# A helical minibinder against 3-hydroxydecanoyl-[acyl-carrier-protein] dehydratase

The starting design was an 81-residue minibinder that laid two helices against 3-hydroxydecanoyl-[acyl-carrier-protein] dehydratase, with an acidic loop between them. All structures and outcomes described here were computed, and none was measured.

Target sequence: MSRQHAYSREELLATARGELFSHSNARLPNDPMLMFDRITEIYADGGSHGKGIVNAELDIRPDLWFFGCHFLGDPVMPGCLGLDAMWQLTGFFLTWSGATPGYGRALGCGEVKFTGQVLPNAKLVRYEIEMTKIINRTLVIGQANARMLVDNREIYFAKDLRVGMFNSTESF

Starting binder: SISLEGLLEMLERYMERYEEKYEEFAEEFEELIEEEFEDDGDDDDDFDIEEIDDEPSEEVIEFMMEELAEIIREIREQLRQ

Structure prediction before any mutation:
Amino acid sequence: MSRQHAYSREELLATARGELFSHSNARLPNDPMLMFDRITEIYADGGSHGKGIVNAELDIRPDLWFFGCHFLGDPVMPGCLGLDAMWQLTGFFLTWSGATPGYGRALGCGEVKFTGQVLPNAKLVRYEIEMTKIINRTLVIGQANARMLVDNREIYFAKDLRVGMFNSTESF
Amino acid sequence: SISLEGLLEMLERYMERYEEKYEEFAEEFEELIEEEFEDDGDDDDDFDIEEIDDEPSEEVIEFMMEELAEIIREIREQLRQ
């Protein structure tokens, strides 16, 4: 297996430009919508279901763009950006694991819980994604459970995140 | 750093993606899943279409849309200053 098990920010930005996985259409967003600085661990096995994991981190600084507009005078990282990152990481896993190339789509999720906030004085956000189901036939779908931690305290949990890879935009 | 105008445009496109694509996919996804599993009793997938519950997904998408809209409103207000 020649796949990497960690990725730097520069490598993730190459994915946003379509350069890292030259035979795949699945791409991460570019700045400023890329909400993690690195993937620290990605493995095709592991997790409580043995279906794989992907873990990532975002360094928190007071000058991150969302602190200036969510909201001035009362800055907090928007919960929607953390949830979006969880879907992005699930999609990245599908591309990384060798799924048939296609256009990645967030398909939904089950329960989501928010129990804390990311404030400008935090140091680190960590995402921990555990794959629970993978379909890899004509249709490629990944399902995962995810959590987000700030400075090692879990503050978000999402159950049954679903991402699909589709063959063409005609399926819209 | 990105300008407020550039950020606004990007966030507006993200909000549109969540609204439009989720609705389209929900309809097409059910059809594609039925085709995929109708002809195949393969137990290796672990995926059971009857266990899909769309109601939490709708609530979460609404949350995403509402939060994006709040951020967009704040950026528009700052641009007026």
């Amino acid at each position: 297996m020649s796949r990497q098990h960690a990725y730097s920010r520069e490598e993730l930005l190459a994915t946003a430009r379509g350069e890292l996985f030259s035979h795949s259409n699945a791409r991460l967003p570019n700045d400023p919508m890329l909400m993690f600085d690195r993937i620290t661990e990605i493995y095709a096995d592991g997790g409580s279901h043995g279906k794989g994991i992907v873990n990532a981190e975002l360094d928190i600084r007071p000058d991150l763009w969302f602190f200036g507009c969510h909201f001035l005078g009362d800055p907090v990282m928007p919960g929607c950006l953390g949830l979006d990152a969880m879907w992005q990481l699930t999609g990245f896993f599908l591309t990384w694991s060798g799924a048939t190339p296609g256009y990645g789509r967030a398909l939904g999720c089950g329960e989501v819980k928010f129990t804390g906030q990311v404030l400008p004085n935090a140091k680190l956000v960590r995402y921990e994604i555990e794959m629970t189901k993978i379909i890899n036939r004509t249709l490629v779908i990944g399902q995962a459970n995810a959590r987000m931690l700030v400075d090692n305290r879990e503050i978000y949990f999402a159950k049954d995140l679903r991402v699909g890879m589709f063959n063409s935009t005609e399926s819209f | 750093s990105i300008s407020l105008e550039g950020l606004l445009e990007m966030l507006e496109r993200y909000m549109e993606r969540y609204e439009e694509k989720y609705e389209e996919f929900a309809e097409e996804f059910e059809e594609l899943i039925e085709e995929e599993f109708e002809d195949d009793g393969d137990d290796d997938d672990d995926f059971d279409i009857e266990e899909i519950d769309d109601e939490p997904s709708e609530e979460v998408i609404e949350f995403m849309m509402e939060e994006l809209a709040e951020i967009i409103r704040e950026i528009r207000e700052q641009l007026r200053q």

The first helix ran from target Pro32 and Trp65 past Trp87 to Leu107 and Leu139. The loop met target Lys133 and Arg137, and the second helix returned past target Cys109 and Cys80 to Cys69. Every mutation was made in the binder, on the running best of the moment.

## 1. Tyr22, Glu28 and Glu67

Glutamine was put in place of Tyr22, which grazed target Leu107, tryptophan in place of Glu28, which touched target Phe172, and phenylalanine in place of Glu67, which hydrogen-bonded to the target backbone at Gly79 and Cys80. With these mutations, engagement was predicted to be greatly impaired. No reliable pose emerged. Lost backbone bonds were one possible cause, but no mutation was isolated.

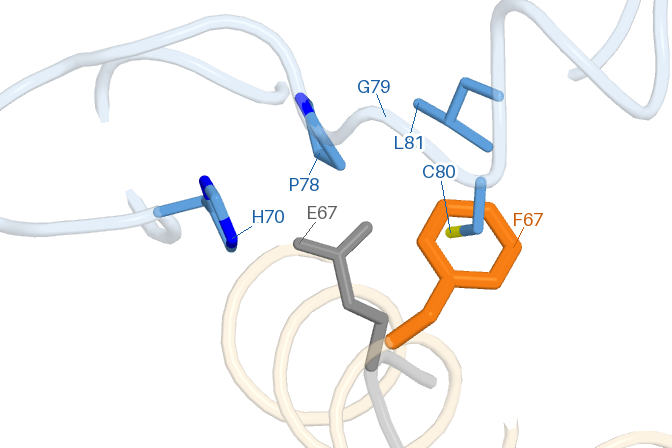
Phenylalanine (orange) in place of Glu67 (gray), overlaid on the earlier pose, with target His70, Pro78, Gly79 and Cys80 (blue). Only one of the repeated predictions is pictured each time, with dashes for its possible hydrogen bonds; the text follows the consensus of the predictions, so the two can differ.

## 2. Glu67

Valine in place of Glu67 changed only that partner of target Gly79 and Cys80. In the prediction, it rendered the binder far less sticky, with no dependable placement. Valine cannot accept hydrogen bonds from backbone amides as a carboxylate can, which probably explained the loss.

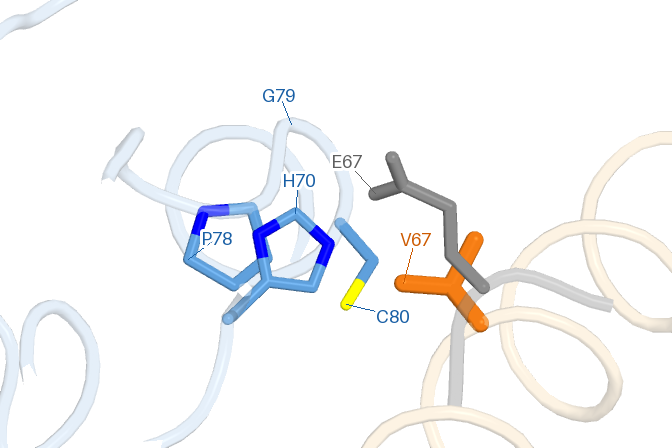
Valine in place of Glu67, with target His70, Pro78, Gly79 and Cys80.

## 3. Tyr14, Glu51 and Ser57

This step put glycine in place of Tyr14, arginine in place of Glu51 and aspartate in place of Ser57. On the target, the tyrosine had touched Met33 and Asp84, the glutamate had paired with Lys133, and the serine had hydrogen-bonded to Cys109 and Arg162. Per the model, affinity fell sharply, and the pose became uncertain. Lost packing, charge reversal or disturbed hydrogen bonds could each have contributed.

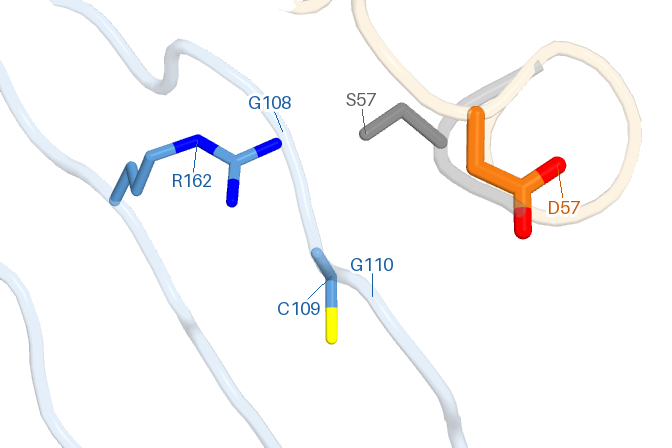
Aspartate in place of Ser57, with target Gly108, Cys109, Gly110 and Arg162.

## 4. Asp46

Serine went in place of Asp46, a loop residue that lay against target Lys133 and hydrogen-bonded to it through its own backbone. Predicted affinity improved, and this became the running best. Ser46 kept the bond, while binder Phe47 reached target Gln143 and binder Glu51 and Asp54 engaged target Arg162. Removing one charge from a crowded acidic stretch may have let the loop settle.

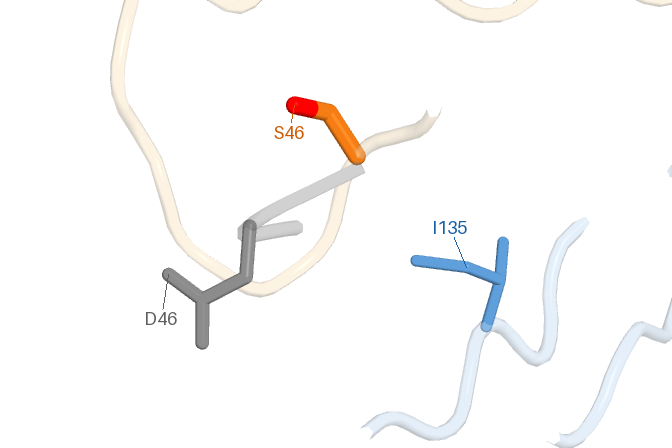
Serine in place of Asp46 near target Ile135, with the old binder overlaid on the new pose.

## 5. Gln78

Leucine was tried in place of Gln78, which hydrogen-bonded to the backbone of target Gly68. The binder bearing it was predicted to engage far less tightly than the running best. Leu78 touched target Cys69 and Leu72, but the hydrogen bond disappeared, as did loop links to target Lys133 and Arg162. Nonpolar contact apparently could not replace a polar anchor.

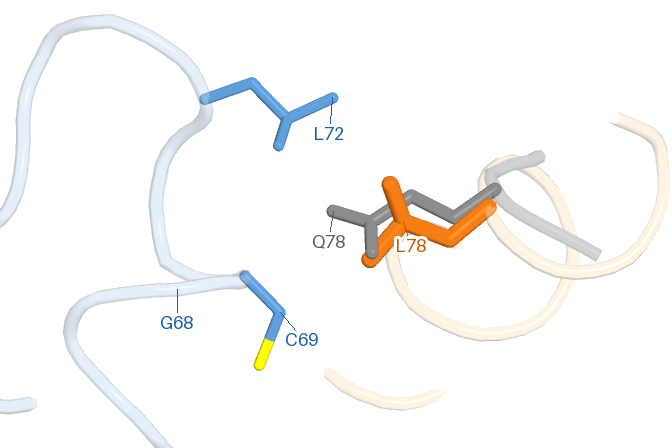
Leucine in place of Gln78, with target Gly68, Cys69 and Leu72.

## 6. Ile75

Phenylalanine went in place of Ile75, which rested on target Cys69. With this mutation, engagement was expected to be severely impaired. No trustworthy pose was found, though the ring may simply have been too bulky for the site.

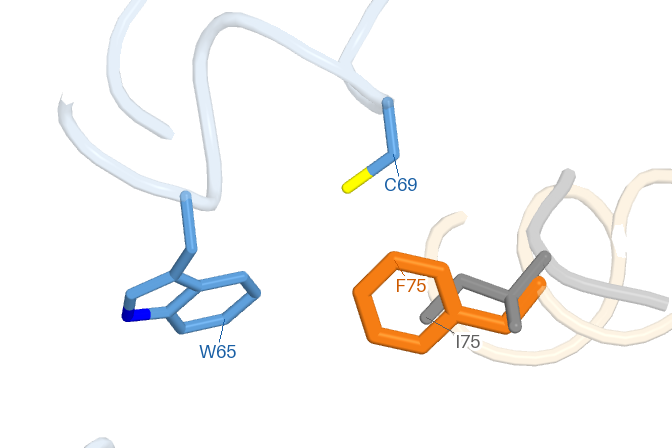
Phenylalanine in place of Ile75, with target Trp65 and Cys69.

## 7. Tyr18, Ile33 and Asp53

Phenylalanine was put in place of Tyr18, Ile33 and Asp53. The tyrosine had bonded to target Asp84 and touched Trp87, the isoleucine had met target Leu139, and the aspartate had no lasting partner. Together these rendered the modelled binder stickier, and all were carried forward. Phe18 lay against target Trp87 and Ala106, Phe53 reached target Leu107, and Phe33 made no stable contact. Added nonpolar packing plausibly helped, although no single ring could be credited.

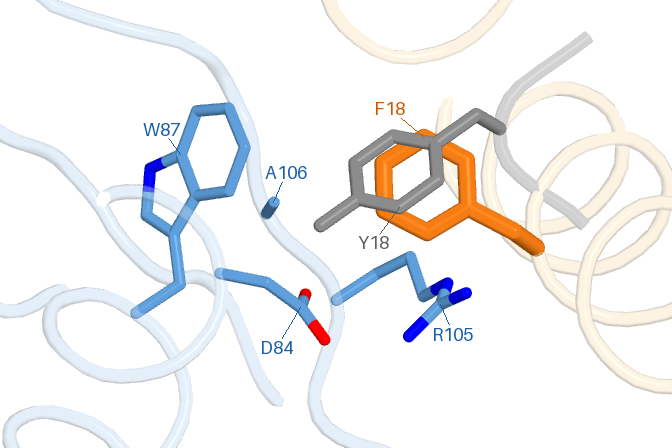
Phenylalanine in place of Tyr18, with target Asp84, Trp87, Arg105 and Ala106.

## 8. Asp54

Leucine went in place of Asp54, the salt-bridge partner of target Arg162. Per the model, this lowered affinity. Leu54 found no consistent partner, suggesting that the charge pair had helped to hold the loop.

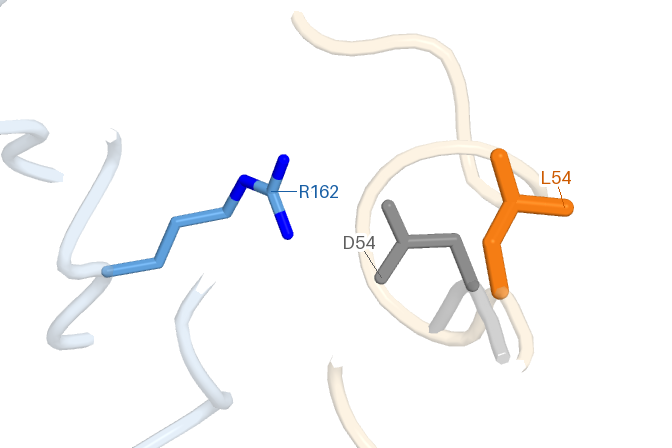
Leucine in place of Asp54, with target Arg162.

## 9. Glu28, Ile61 and Glu74

This step put isoleucine in place of Glu28, histidine in place of Ile61 and glycine in place of Glu74. Their target contacts had been, respectively, Phe166; Trp87 and Ala106 through Gly108; and Cys69 and Phe71. Predicted affinity was roughly retained, and the running best stood. Ile28 kept its partner, His61 disengaged, and Gly74 only brushed target Cys69. New contacts elsewhere, with target Arg137, Leu83 and Trp65, may have compensated.

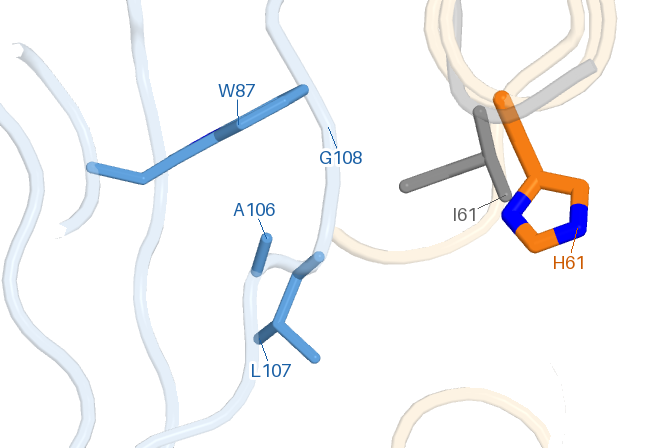
Histidine in place of Ile61, with target Trp87, Ala106, Leu107 and Gly108.

## 10. Ser57 and Val60

Tyrosine went in place of Ser57, which bonded to target Cys109 and Arg162, and methionine in place of Val60, which touched target Trp87, Cys109 and Val112. The binder bearing both was predicted to engage less tightly. Tyr57 met target Leu107 and Gly108, and Met60 extended to target Leu83. The extra packing seemingly failed to repay the loss of the serine's hydrogen bonds and binder Asp54's salt bridge.

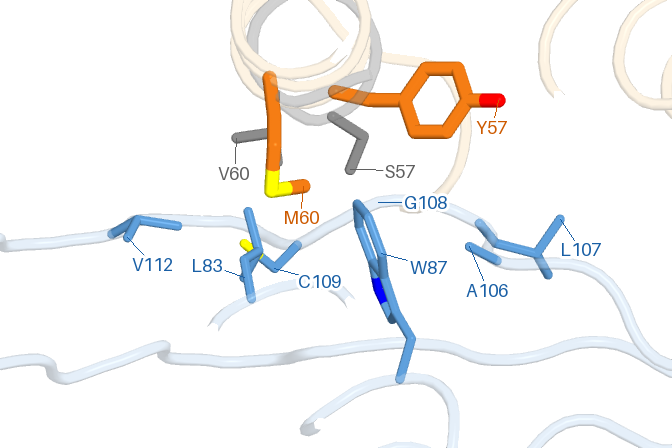
Tyrosine in place of Ser57 and methionine in place of Val60, with target Leu83, Trp87, Leu107, Gly108 and Cys109.

## 11. Tyr22 and Ile71

Leucine was put in place of Tyr22, which lay on target Leu107, and asparagine in place of Ile71, which lay on target His70 and Pro78. With both, computed engagement was greatly impaired, and no convincing pose remained. A polar amide in a packing position may have been costly, as may the missing ring.

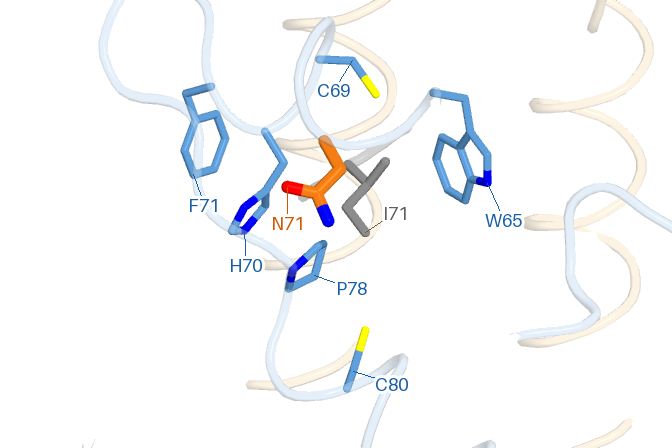
Asparagine in place of Ile71, overlaid on the earlier pose, with target Trp65, His70 and Pro78.

## 12. Phe18, Phe25 and Asp45

Tryptophan went in place of both Phe18 and Phe25, and isoleucine in place of Asp45. Phe18 had touched target Trp87 and Ala106, Phe25 had covered target Arg105, Leu107 and Gly164 through Phe166, and Asp45 had only skimmed the surface. The mutations rendered the modelled binder less sticky. Trp18 gained a backbone bond to target Arg105 but left Trp87, Trp25 left target Gly164 and Met165, and Ile45 touched target Arg137. The larger rings probably seated less well.

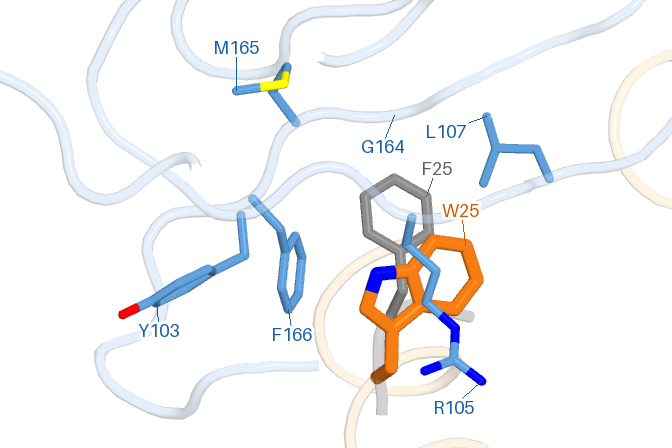
Tryptophan in place of Phe25, with target Arg105, Leu107, Gly164, Met165 and Phe166.

## 13. Leu7 and Leu11

Glutamine was tried in place of Leu7 and phenylalanine in place of Leu11. The leucines had shared target Trp65 and touched target Pro32 and Met33, respectively. Per the model, affinity dropped steeply. Gln7 shifted to target Cys69, and Phe11 kept only target Trp65. The pair likely disrupted a fitted hydrophobic patch.

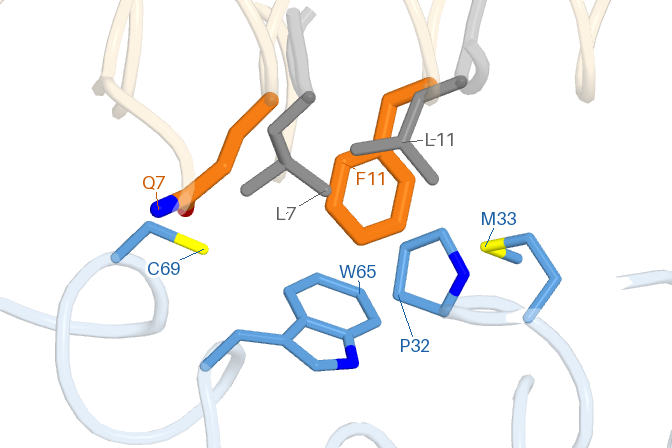
Glutamine in place of Leu7 and phenylalanine in place of Leu11, with target Pro32, Met33, Trp65 and Cys69.

## 14. Glu74

Alanine went in place of Glu74, which leaned on target Cys69 and Phe71. Predicted affinity was about the same, and the mutation was not kept. Ala74 still touched target Phe71, so the carboxylate appeared dispensable.

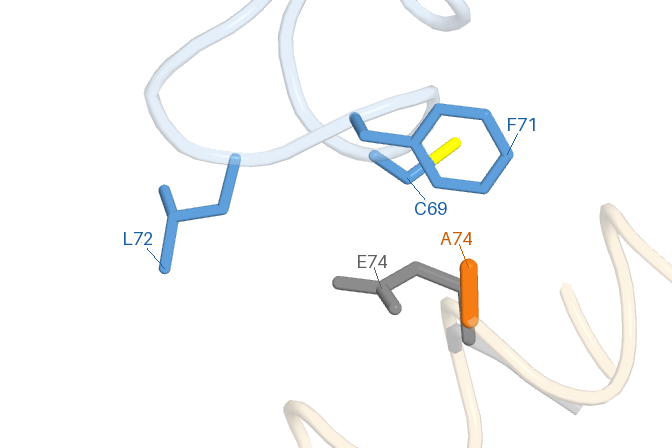
Alanine in place of Glu74, with target Cys69, Phe71 and Leu72.

## 15. Phe37 and Asp45

Tyrosine went in place of Phe37, which touched target Ile135, Arg137 and Leu139, and glutamine in place of Asp45, which grazed target Lys133, Ile135 and Arg137. The binder bearing both was predicted to engage more tightly and became the running best. Tyr37 stayed against target Ile135 and Arg137 and hydrogen-bonded to the backbone of target Leu139, while the backbone of Gln45 bonded to target Arg137. Either new bond could have supplied the gain.

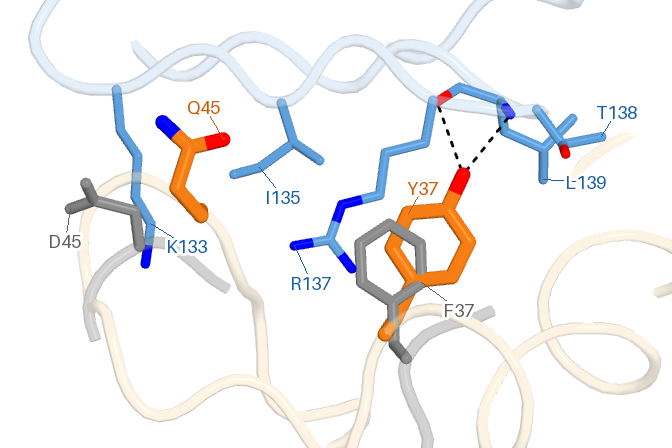
Tyrosine in place of Phe37 and glutamine in place of Asp45, with target Lys133, Ile135, Arg137 and Leu139.

## 16. Phe18, Phe25 and Asp40

This step put methionine in place of Phe18, valine in place of Phe25 and glutamate in place of Asp40. The first ring had met target Trp87 and Ala106, the second had covered a broad patch around target Leu107, and the aspartate had no regular partner. With these mutations, engagement was predicted to be greatly impaired. Met18 merely brushed target Asp84, Val25 touched only target Arg105 and Phe166, and Glu40 grazed target Arg137. Lost aromatic packing was the likely cause.

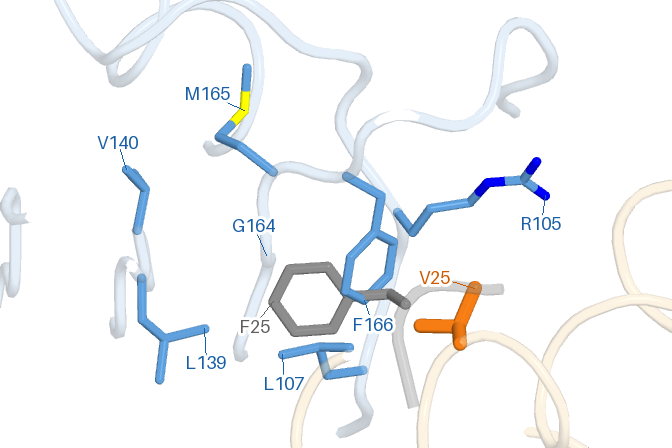
Valine in place of Phe25, with target Arg105, Leu107, Leu139, Met165 and Phe166.

## 17. Asp40

Glutamate in place of the unengaged Asp40 was then tried alone. It left the modelled binder about as sticky as before and was not carried forward. Glu40 also lacked a stable contact, which pointed to the two ring replacements as the source of the previous loss.

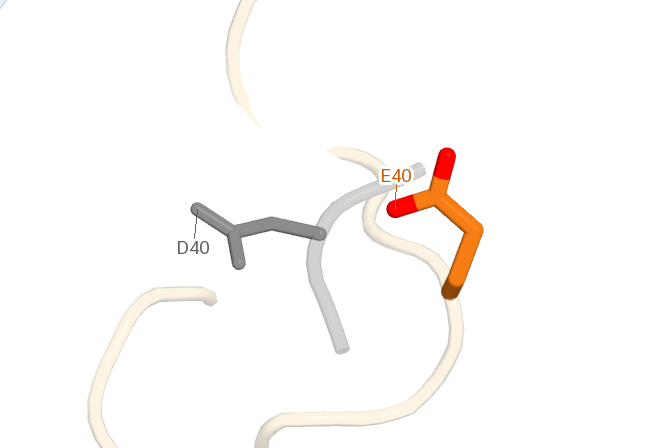
Glutamate in place of Asp40, with the old binder overlaid on the new pose and no target residue near enough to draw.

## 18. Glu74

Glycine went in place of Glu74, which still rested on target Cys69 and Phe71. Per the model, this lowered affinity. Gly74 left target Phe71 and scarcely reached Cys69. Unlike alanine, glycine offers no side chain and tends to loosen helices, a cost that the accompanying mutations or the different background may have masked in step 9.

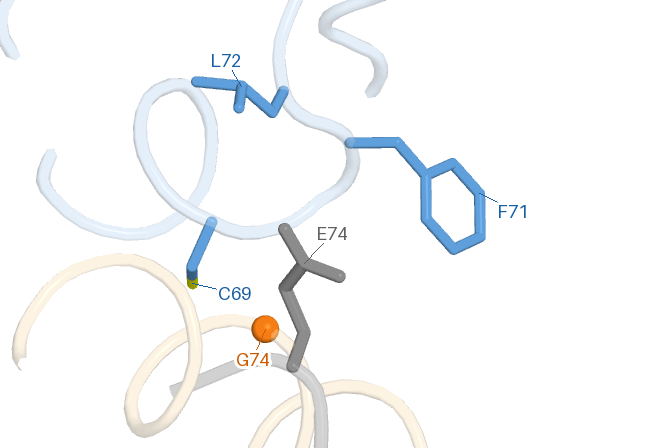
Glycine in place of Glu74, with target Cys69, Phe71 and Leu72.

## What the predictions favored

The best design came from step 15 and was predicted to bind far better than the start. It carried phenylalanine in place of Tyr18, Ile33 and Asp53, tyrosine in place of Phe37, glutamine in place of Asp45 and serine in place of Asp46.

Final binder: SISLEGLLEMLERYMERFEEKYEEFAEEFEELFEEEYEDDGDDDQSFDIEEIFDEPSEEVIEFMMEELAEIIREIREQLRQ

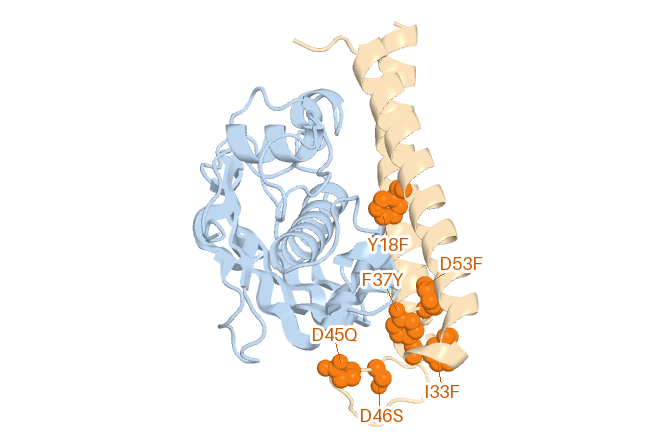
The final complex, with the target pale blue, the binder pale orange and the side chains that differ from the start as orange spheres.

The predictions favored fitted nonpolar side chains along both helices: binder Leu7 and Leu11 at target Trp65, Phe18 at target Trp87, Phe25 around target Leu107, and Ile71 and Ile75 beside target His70 and Cys69. Except for Ile75, this evidence came from combined mutations.

They also favored polar anchors: binder Asp54 against target Arg162, a small hydrogen-bonding Ser57 at target Cys109, and Tyr37 and Gln78 bonding to the target backbone. Binder Glu67 was strongly preferred to valine beside target Cys80, although only its packing persisted in the final model.

Binder position 40 tolerated glutamate, and position 74 tolerated alanine. The changes to avoid, by these predictions, were hydrophobic replacements for the polar anchors, bulkier or polar residues in the fitted patches, loss of the rings at binder positions 18 and 25, and glycine alone at 74.